# Designing a minibinder for a bacterial TetR family transcriptional regulator

Target sequence: MTHVDAREPQQDRSRATRARLLAAAITCLAELGWSASTVAVVAERAGVSRGAAQHHFPTREALFTAALEHVTRERGEQMRRQFAEQGRQLSTEAIVEVVFGLFSGTFFRAALMLWVAAAAEPQLREQVVPLEARIGREVHRMVVDVLGVDERVDGVRETVQATLDLARGLGLANLLTDDGARRGRIARQWAHTLERTLPR

Starting binder: GDRAAVLLARLISFAFLLDFIDFFMSLVMRAAAARRRDGDGDDEEEDERSNRIVRSLLDLKEDVEEEFEELARELADADDDDD

Co-folded model of the target and the binder:
Amino acid sequence: MTHVDAREPQQDRSRATRARLLAAAITCLAELGWSASTVAVVAERAGVSRGAAQHHFPTREALFTAALEHVTRERGEQMRRQFAEQGRQLSTEAIVEVVFGLFSGTFFRAALMLWVAAAAEPQLREQVVPLEARIGREVHRMVVDVLGVDERVDGVRETVQATLDLARGLGLANLLTDDGARRGRIARQWAHTLERTLPR
Amino acid sequence: GDRAAVLLARLISFAFLLDFIDFFMSLVMRAAAARRRDGDGDDEEEDERSNRIVRSLLDLKEDVEEEFEELARELADADDDDD
């Protein structure tokens, strides 16, 4: 209770336990699906007792809310560091690689599993489908802006849509097999196609 | 429960949008820094475009973060029927 208190060893273990649970939660969702991803199952994956896990997260909802907040922050910071170190140019290939990468990792797999589970609910279409449409529009606009293309030109809008659909398709294929080399080859070829077909 | 899956699906959708915003903002900012480092002269039009994009992404990020937080509060307040 003093102002010079170093952190107790129990507080350090508690923070480490929490971090392990959050990382394990997203992996469980991606690998096992929503129905199987209980606090107990996540605790087992994390190497943490059920009691310790429930101390940190009394409910599954609390666990996954915290996991989403945590992963989103870490993922954004990791990508910013990577780009800073590389000094990457704003090229069509760089843009396509980023778009394909966002749809192809464990985080996207976890999202798919949750969306599939939510799709079984009677009211999903009213609550989630409009949100997904809005998010799709925002992502589309971001890609248009970064590519610097003019959607008033015939075919441009559809070509950007196709790029995002290709990214999603490759991400879906990644559920069965993860072939990053193949994905990279497709990204490079698609970027070449965009450079030859999209006016600037 | 099942309502929780719907709420979490919405939450993860906002999280995914935040990823897009952060990655594209970082990409645009690094490209602008690379132009200055390479000494390719002053490209005022490209710098202005980059600034407009970054401002737009920051505005969107603020809106999306607010929506994410509101939904997370809704999820935290919901009664949970644990099995």

The structures and binding outcomes here are computational predictions, and none comes from an assay.

## Along the binder's first helix

What is the verdict on L8E/I12V: tighter, looser or the same? Much looser, the prediction says. In the incumbent, for now the starting design, Leu8 rests against the target's Trp34, Phe64 and Leu114, and Ile12 against its Leu68, Phe107, Ala111 and Leu114. The variant cannot be placed reliably. Adding a charge to this oily patch and shortening its neighbour could both hurt.

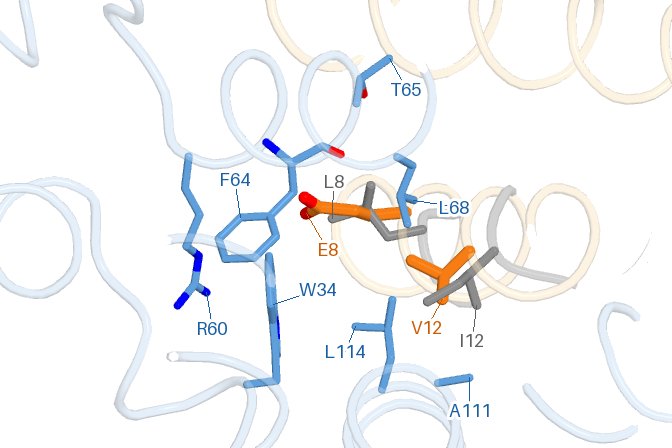
I12V and L8E near the target's Trp34, Phe64 and Leu114, overlaid on the incumbent's pose, with old side chains gray, new ones orange and target residues blue. These views use one predicted model apiece and draw its polar contacts as dashes; a bond that most other predictions lack is treated as absent in the text.

Is I12E/F23E predicted to improve on the incumbent? No, it is a big step backward, with no dependable pose. Like Ile12, the binder's Phe23 has nonpolar partners, the target's Met79, Val98 and Leu102. Each glutamate would probably have to shed water with little compensation.

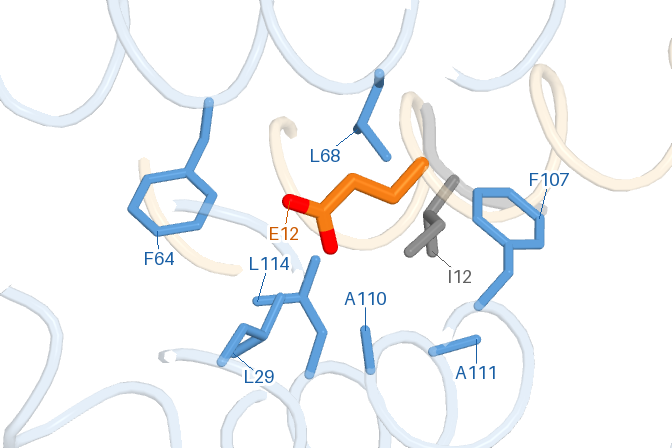
I12E overlaid on the incumbent's pose, near the target's Leu68, Phe107 and Ala111.

Is S13D/F24V expected to increase affinity? No, a large decrease is expected, and the binding mode becomes uncertain. The binder's Ser13 hydrogen-bonds to the target's Trp115 and Glu132, so aspartate might be repelled by that glutamate. Valine, meanwhile, is probably too small to replace Phe24 among the target's Val98, Val99, Met142, Val143 and Val146.

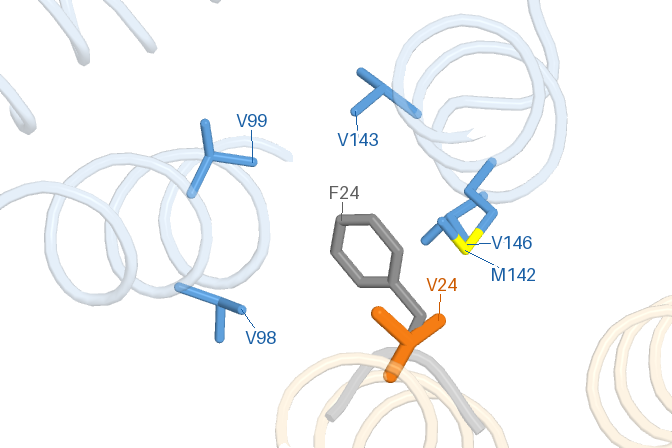
F24V overlaid on the incumbent's pose, among the target's Val98, Val99, Met142 and Val146.

If you try A9G/D22Q, what should you anticipate? A steep decline in predicted binding, without a convincing pose. Glycine removes the methyl that Ala9 sets against the target's Leu114 and tends to loosen helices. Glutamine cannot keep Asp22's salt bridge to the target's Arg80. Either loss could be responsible.

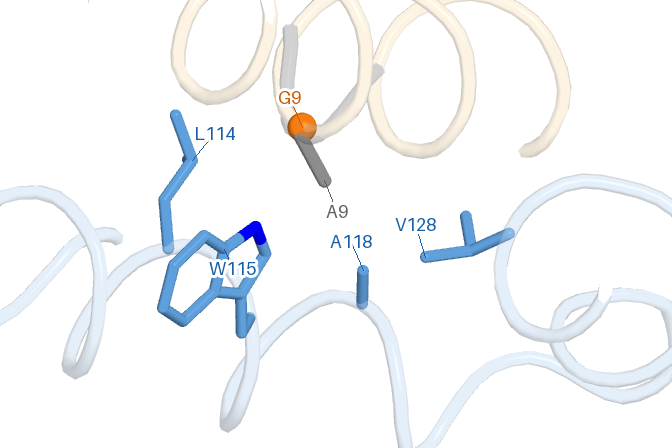
A9G overlaid on the incumbent's pose, near the target's Leu114 and Trp115.

So if I introduce L8K, does predicted binding go down? Yes, it drops sharply, and no trustworthy pose remains. This mutation stands alone, so it shows that position 8 matters. The target's Trp34, Phe64 and Leu114 apparently suit a compact hydrocarbon far better than a long chain with a charged tip.

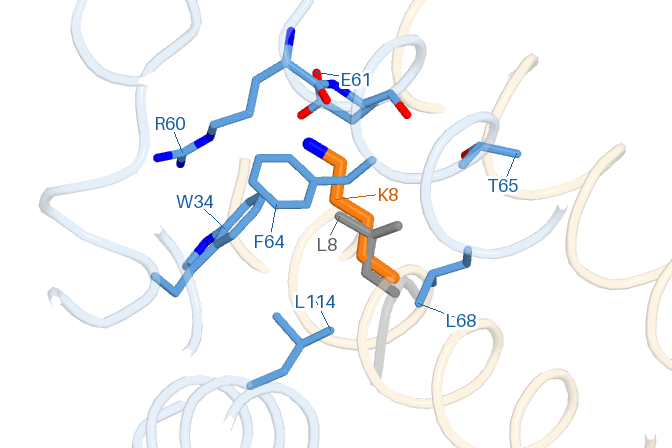
L8K overlaid on the incumbent's pose, beside the target's Trp34, Phe64 and Leu114.

## Toward the target's Leu90 and Asp145

Does L18I/L27Y undermine what the incumbent does well? Yes, severely in the prediction, which finds no settled pose. The binder's Leu18 touches the target's Thr72, while Leu27 lies against its Leu90 and Ile95. Tyrosine may crowd that pair, and isoleucine's branching near the backbone may fit less comfortably at position 18.

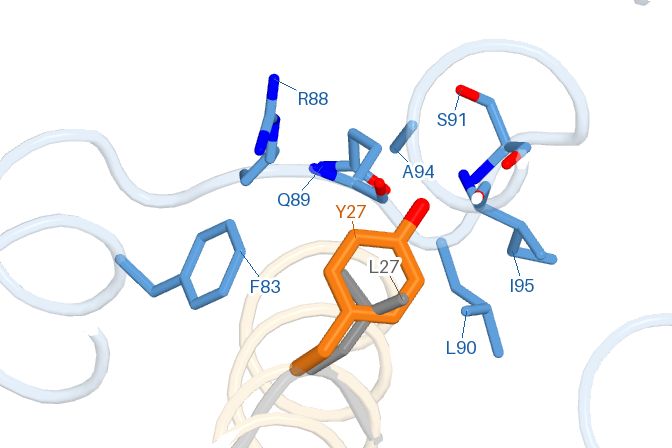
L27Y overlaid on the incumbent's pose, near the target's Phe83, Leu90 and Ile95.

And R49M: tighter, looser or the same? Far looser, as modelled, with the binder's placement left in doubt. Arg49, on the binder's second helix, donates a hydrogen bond to the backbone of the target's Asp145. Methionine's side chain cannot do that, which suggests this polar link is a useful anchor.

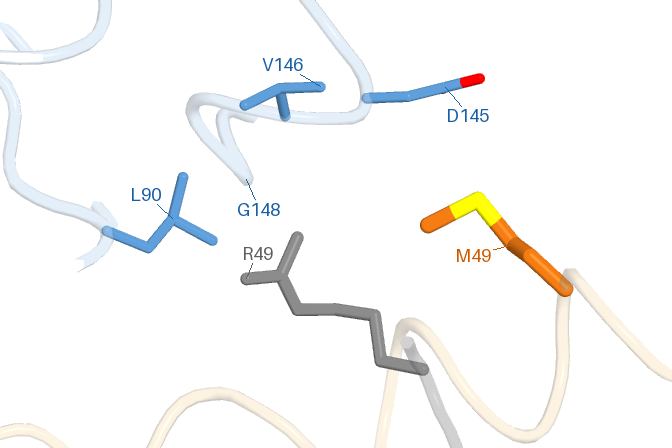
R49M overlaid on the incumbent's pose, near the target's Asp145 and Val146.

## The front half of the first helix

Would L11N/I12L be an improvement on the incumbent? No, it is a predicted step backward, and the pose is unreliable. Asparagine is shorter and more polar than Leu11, which covers the target's Thr65 and Leu68. Leucine keeps position 12 hydrophobic but changes its shape, so neither mutation can be cleared of blame.

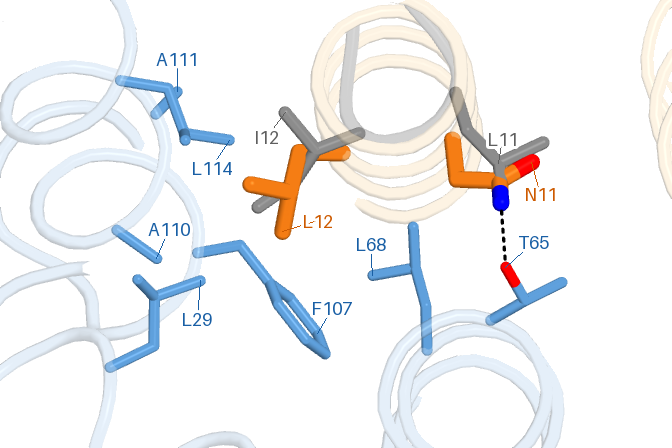
I12L and L11N with the target's Thr65, Leu68, Phe107 and Leu114.

Should we expect L8H/D82E to raise affinity? No, a large decrease is expected, with no clear docking arrangement. The binder's Asp82 sits in a loop and has no lasting contact with the target, making position 8 the likelier cause. Histidine is aromatic but polar, and may be a poor partner for the target's Trp34 and Phe64.

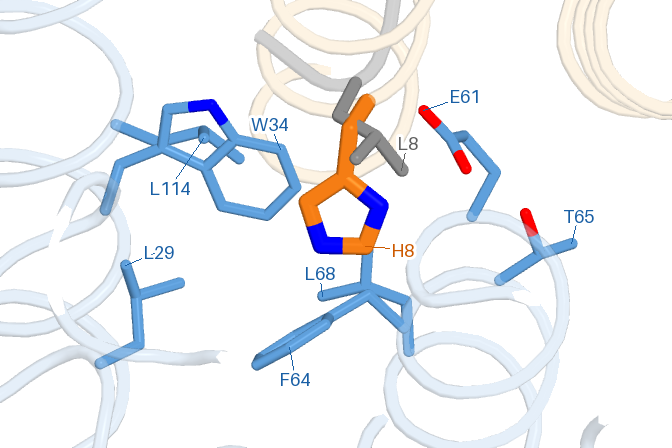
L8H overlaid on the incumbent's pose, beside the target's Trp34, Phe64 and Leu114.

What would you anticipate from L18H? A decline in predicted binding. Histidine still touches the target's Thr72, as leucine does. Elsewhere, the binder's Leu27 gains the target's Phe83, but Leu11 loses the target's Thr65 and Leu68. The helix may sit a little differently, though the local contact does not explain the result.

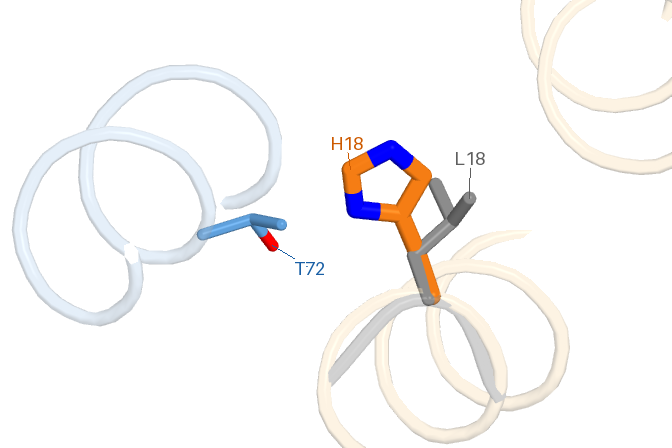
L18H beside the target's Thr72.

If I introduce V6N/A9V, does binding go down? Yes, it is predicted to drop, and the pose becomes doubtful. The binder's Val6 leans on the target's Ala118, Glu121 and Gln127, and asparagine is a more polar replacement. Valine could also be too bulky where Ala9 meets the target's Leu114. The two effects cannot be separated here.

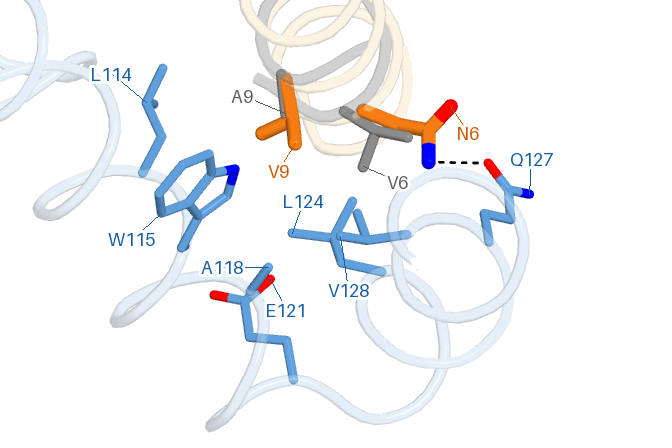
V6N and A9V near the target's Leu114, Ala118, Glu121 and Gln127.

## Around the target's Met142 and Ile135

Does F24Q/L57V undermine the incumbent's strengths? Yes, heavily in the model, leaving no credible pose. Glutamine brings an amide to the valine-rich surface that Phe24 covers. On the binder's second helix, valine shortens Leu57, which reaches the target's Met142. Both plausibly erode the same hydrophobic patch.

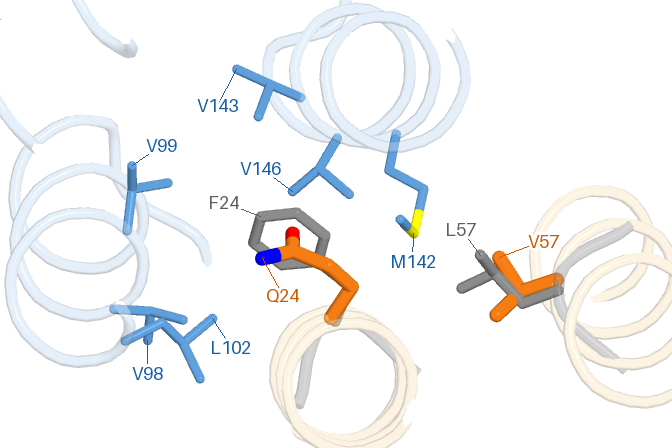
F24Q and L57V overlaid on the incumbent's pose, around the target's Val98, Met142 and Val146.

What is the call on L17V/D38Y: tighter, looser or the same? Much looser by prediction, and the variant has no well-defined placement. The binder's Leu17 meets the target's Ile135 and Glu138, which valine may struggle to reach. Asp38 only grazes the target's Gln89, although a bulky tyrosine there could have effects of its own.

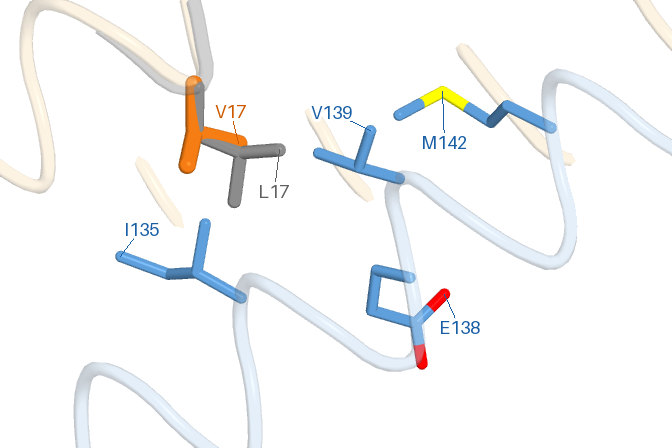
L17V near the target's Ile135, Glu138, Val139 and Met142.

Is S13M predicted to improve on the incumbent? Yes, by a wide margin, and it becomes the new incumbent. Serine's hydrogen bonds to the target's Trp115 and Glu132 disappear. Methionine instead nestles against both, keeps the contact with the target's Leu131 and reaches its Val128 and Ile135. Filling this largely nonpolar space seems worth more than the polar bonds.

Other contacts shift too. The binder's Val6, Ile12 and Asp19 gain the target's Leu124, Leu29 and Phe107, respectively, while its Val6, Arg10 and Leu11 lose packing with the target's Glu121, Gln127 and Thr65.

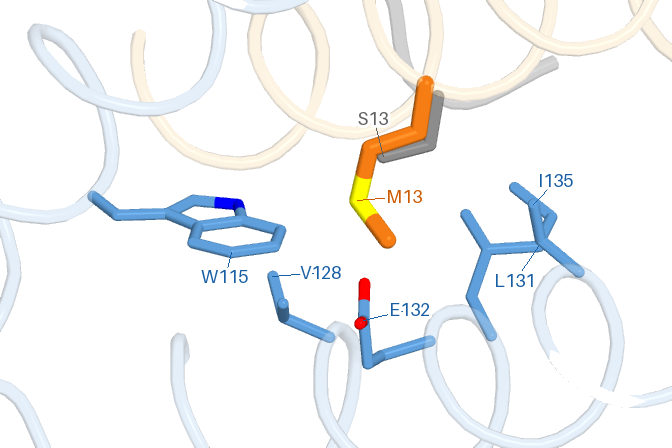
S13M among the target's Trp115, Val128, Leu131, Glu132 and Ile135.

## The patches at the target's Leu102 and Trp34

Is F23A/L75F, added to S13M, expected to increase affinity? Yes, an increase is expected, and both mutations are carried forward. Alanine at binder position 23 keeps the target's Leu102 but gives up its Met79 and Val98. On the second helix, Leu75 touches the target's Glu61 and Thr65, whereas phenylalanine meets its Trp34, Glu61 and Phe64.

The binder's Asp22 also trades the target's Met79 for Gly76, and Arg30 gains the target's Ala84. The binder's Ala4 and Leu8 lose the target's Glu61 and Phe64, respectively. New aromatic packing or relieved crowding could explain the gain, but neither mutation is tested alone.

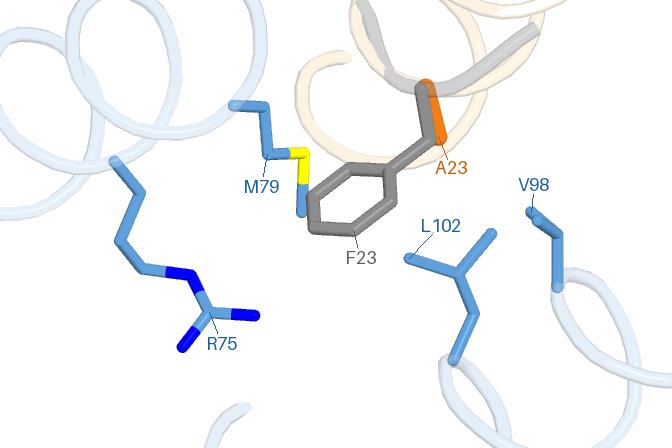
F23A with the target's Arg75, Met79, Val98 and Leu102.

## The whole interface

The best design combines S13M, F23A and L75F. It has a confidently modelled interface and is predicted to bind far better than the start.

Final binder: GDRAAVLLARLIMFAFLLDFIDAFMSLVMRAAAARRRDGDGDDEEEDERSNRIVRSLLDLKEDVEEEFEELAREFADADDDDD

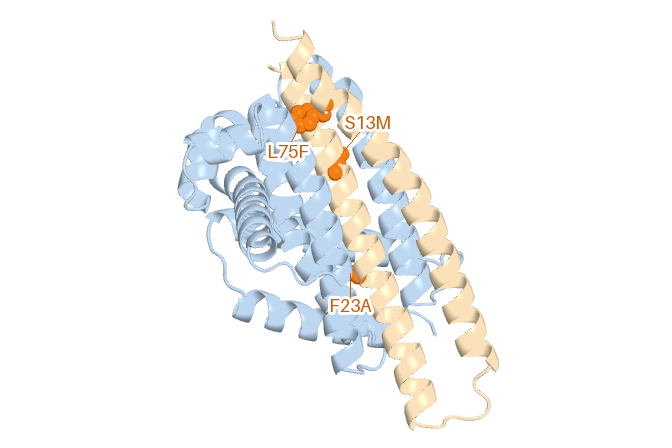
The final complex, with the target pale blue, the binder pale orange and side chains that differ from the start as orange spheres.

The predictions favor a long hydrophobic face on the binder's first helix. The clearest preferences are leucine at position 8, against the target's Trp34 and Leu114, and methionine at 13, reaching the target's Val128, Leu131 and Ile135. Paired mutations give weaker support for keeping Val6, Ala9, Leu11, Ile12, Leu17, Phe24 and Leu27. The binder's Phe16 and Phe20, never varied, cover the target's Leu102 and Phe103. A small residue at binder position 23 is favored together with an aromatic one at 75.

Among polar contacts, the predictions favor the binder's Arg49 bonding to the backbone of the target's Asp145. Salt bridges from the binder's Asp19 and Glu67 to the target's Arg75 and Arg134 persist but are untested. The models argue against lysine at position 8, histidine at 18 and methionine at 49 and, more tentatively, against putting charged or polar groups elsewhere on the hydrophobic face.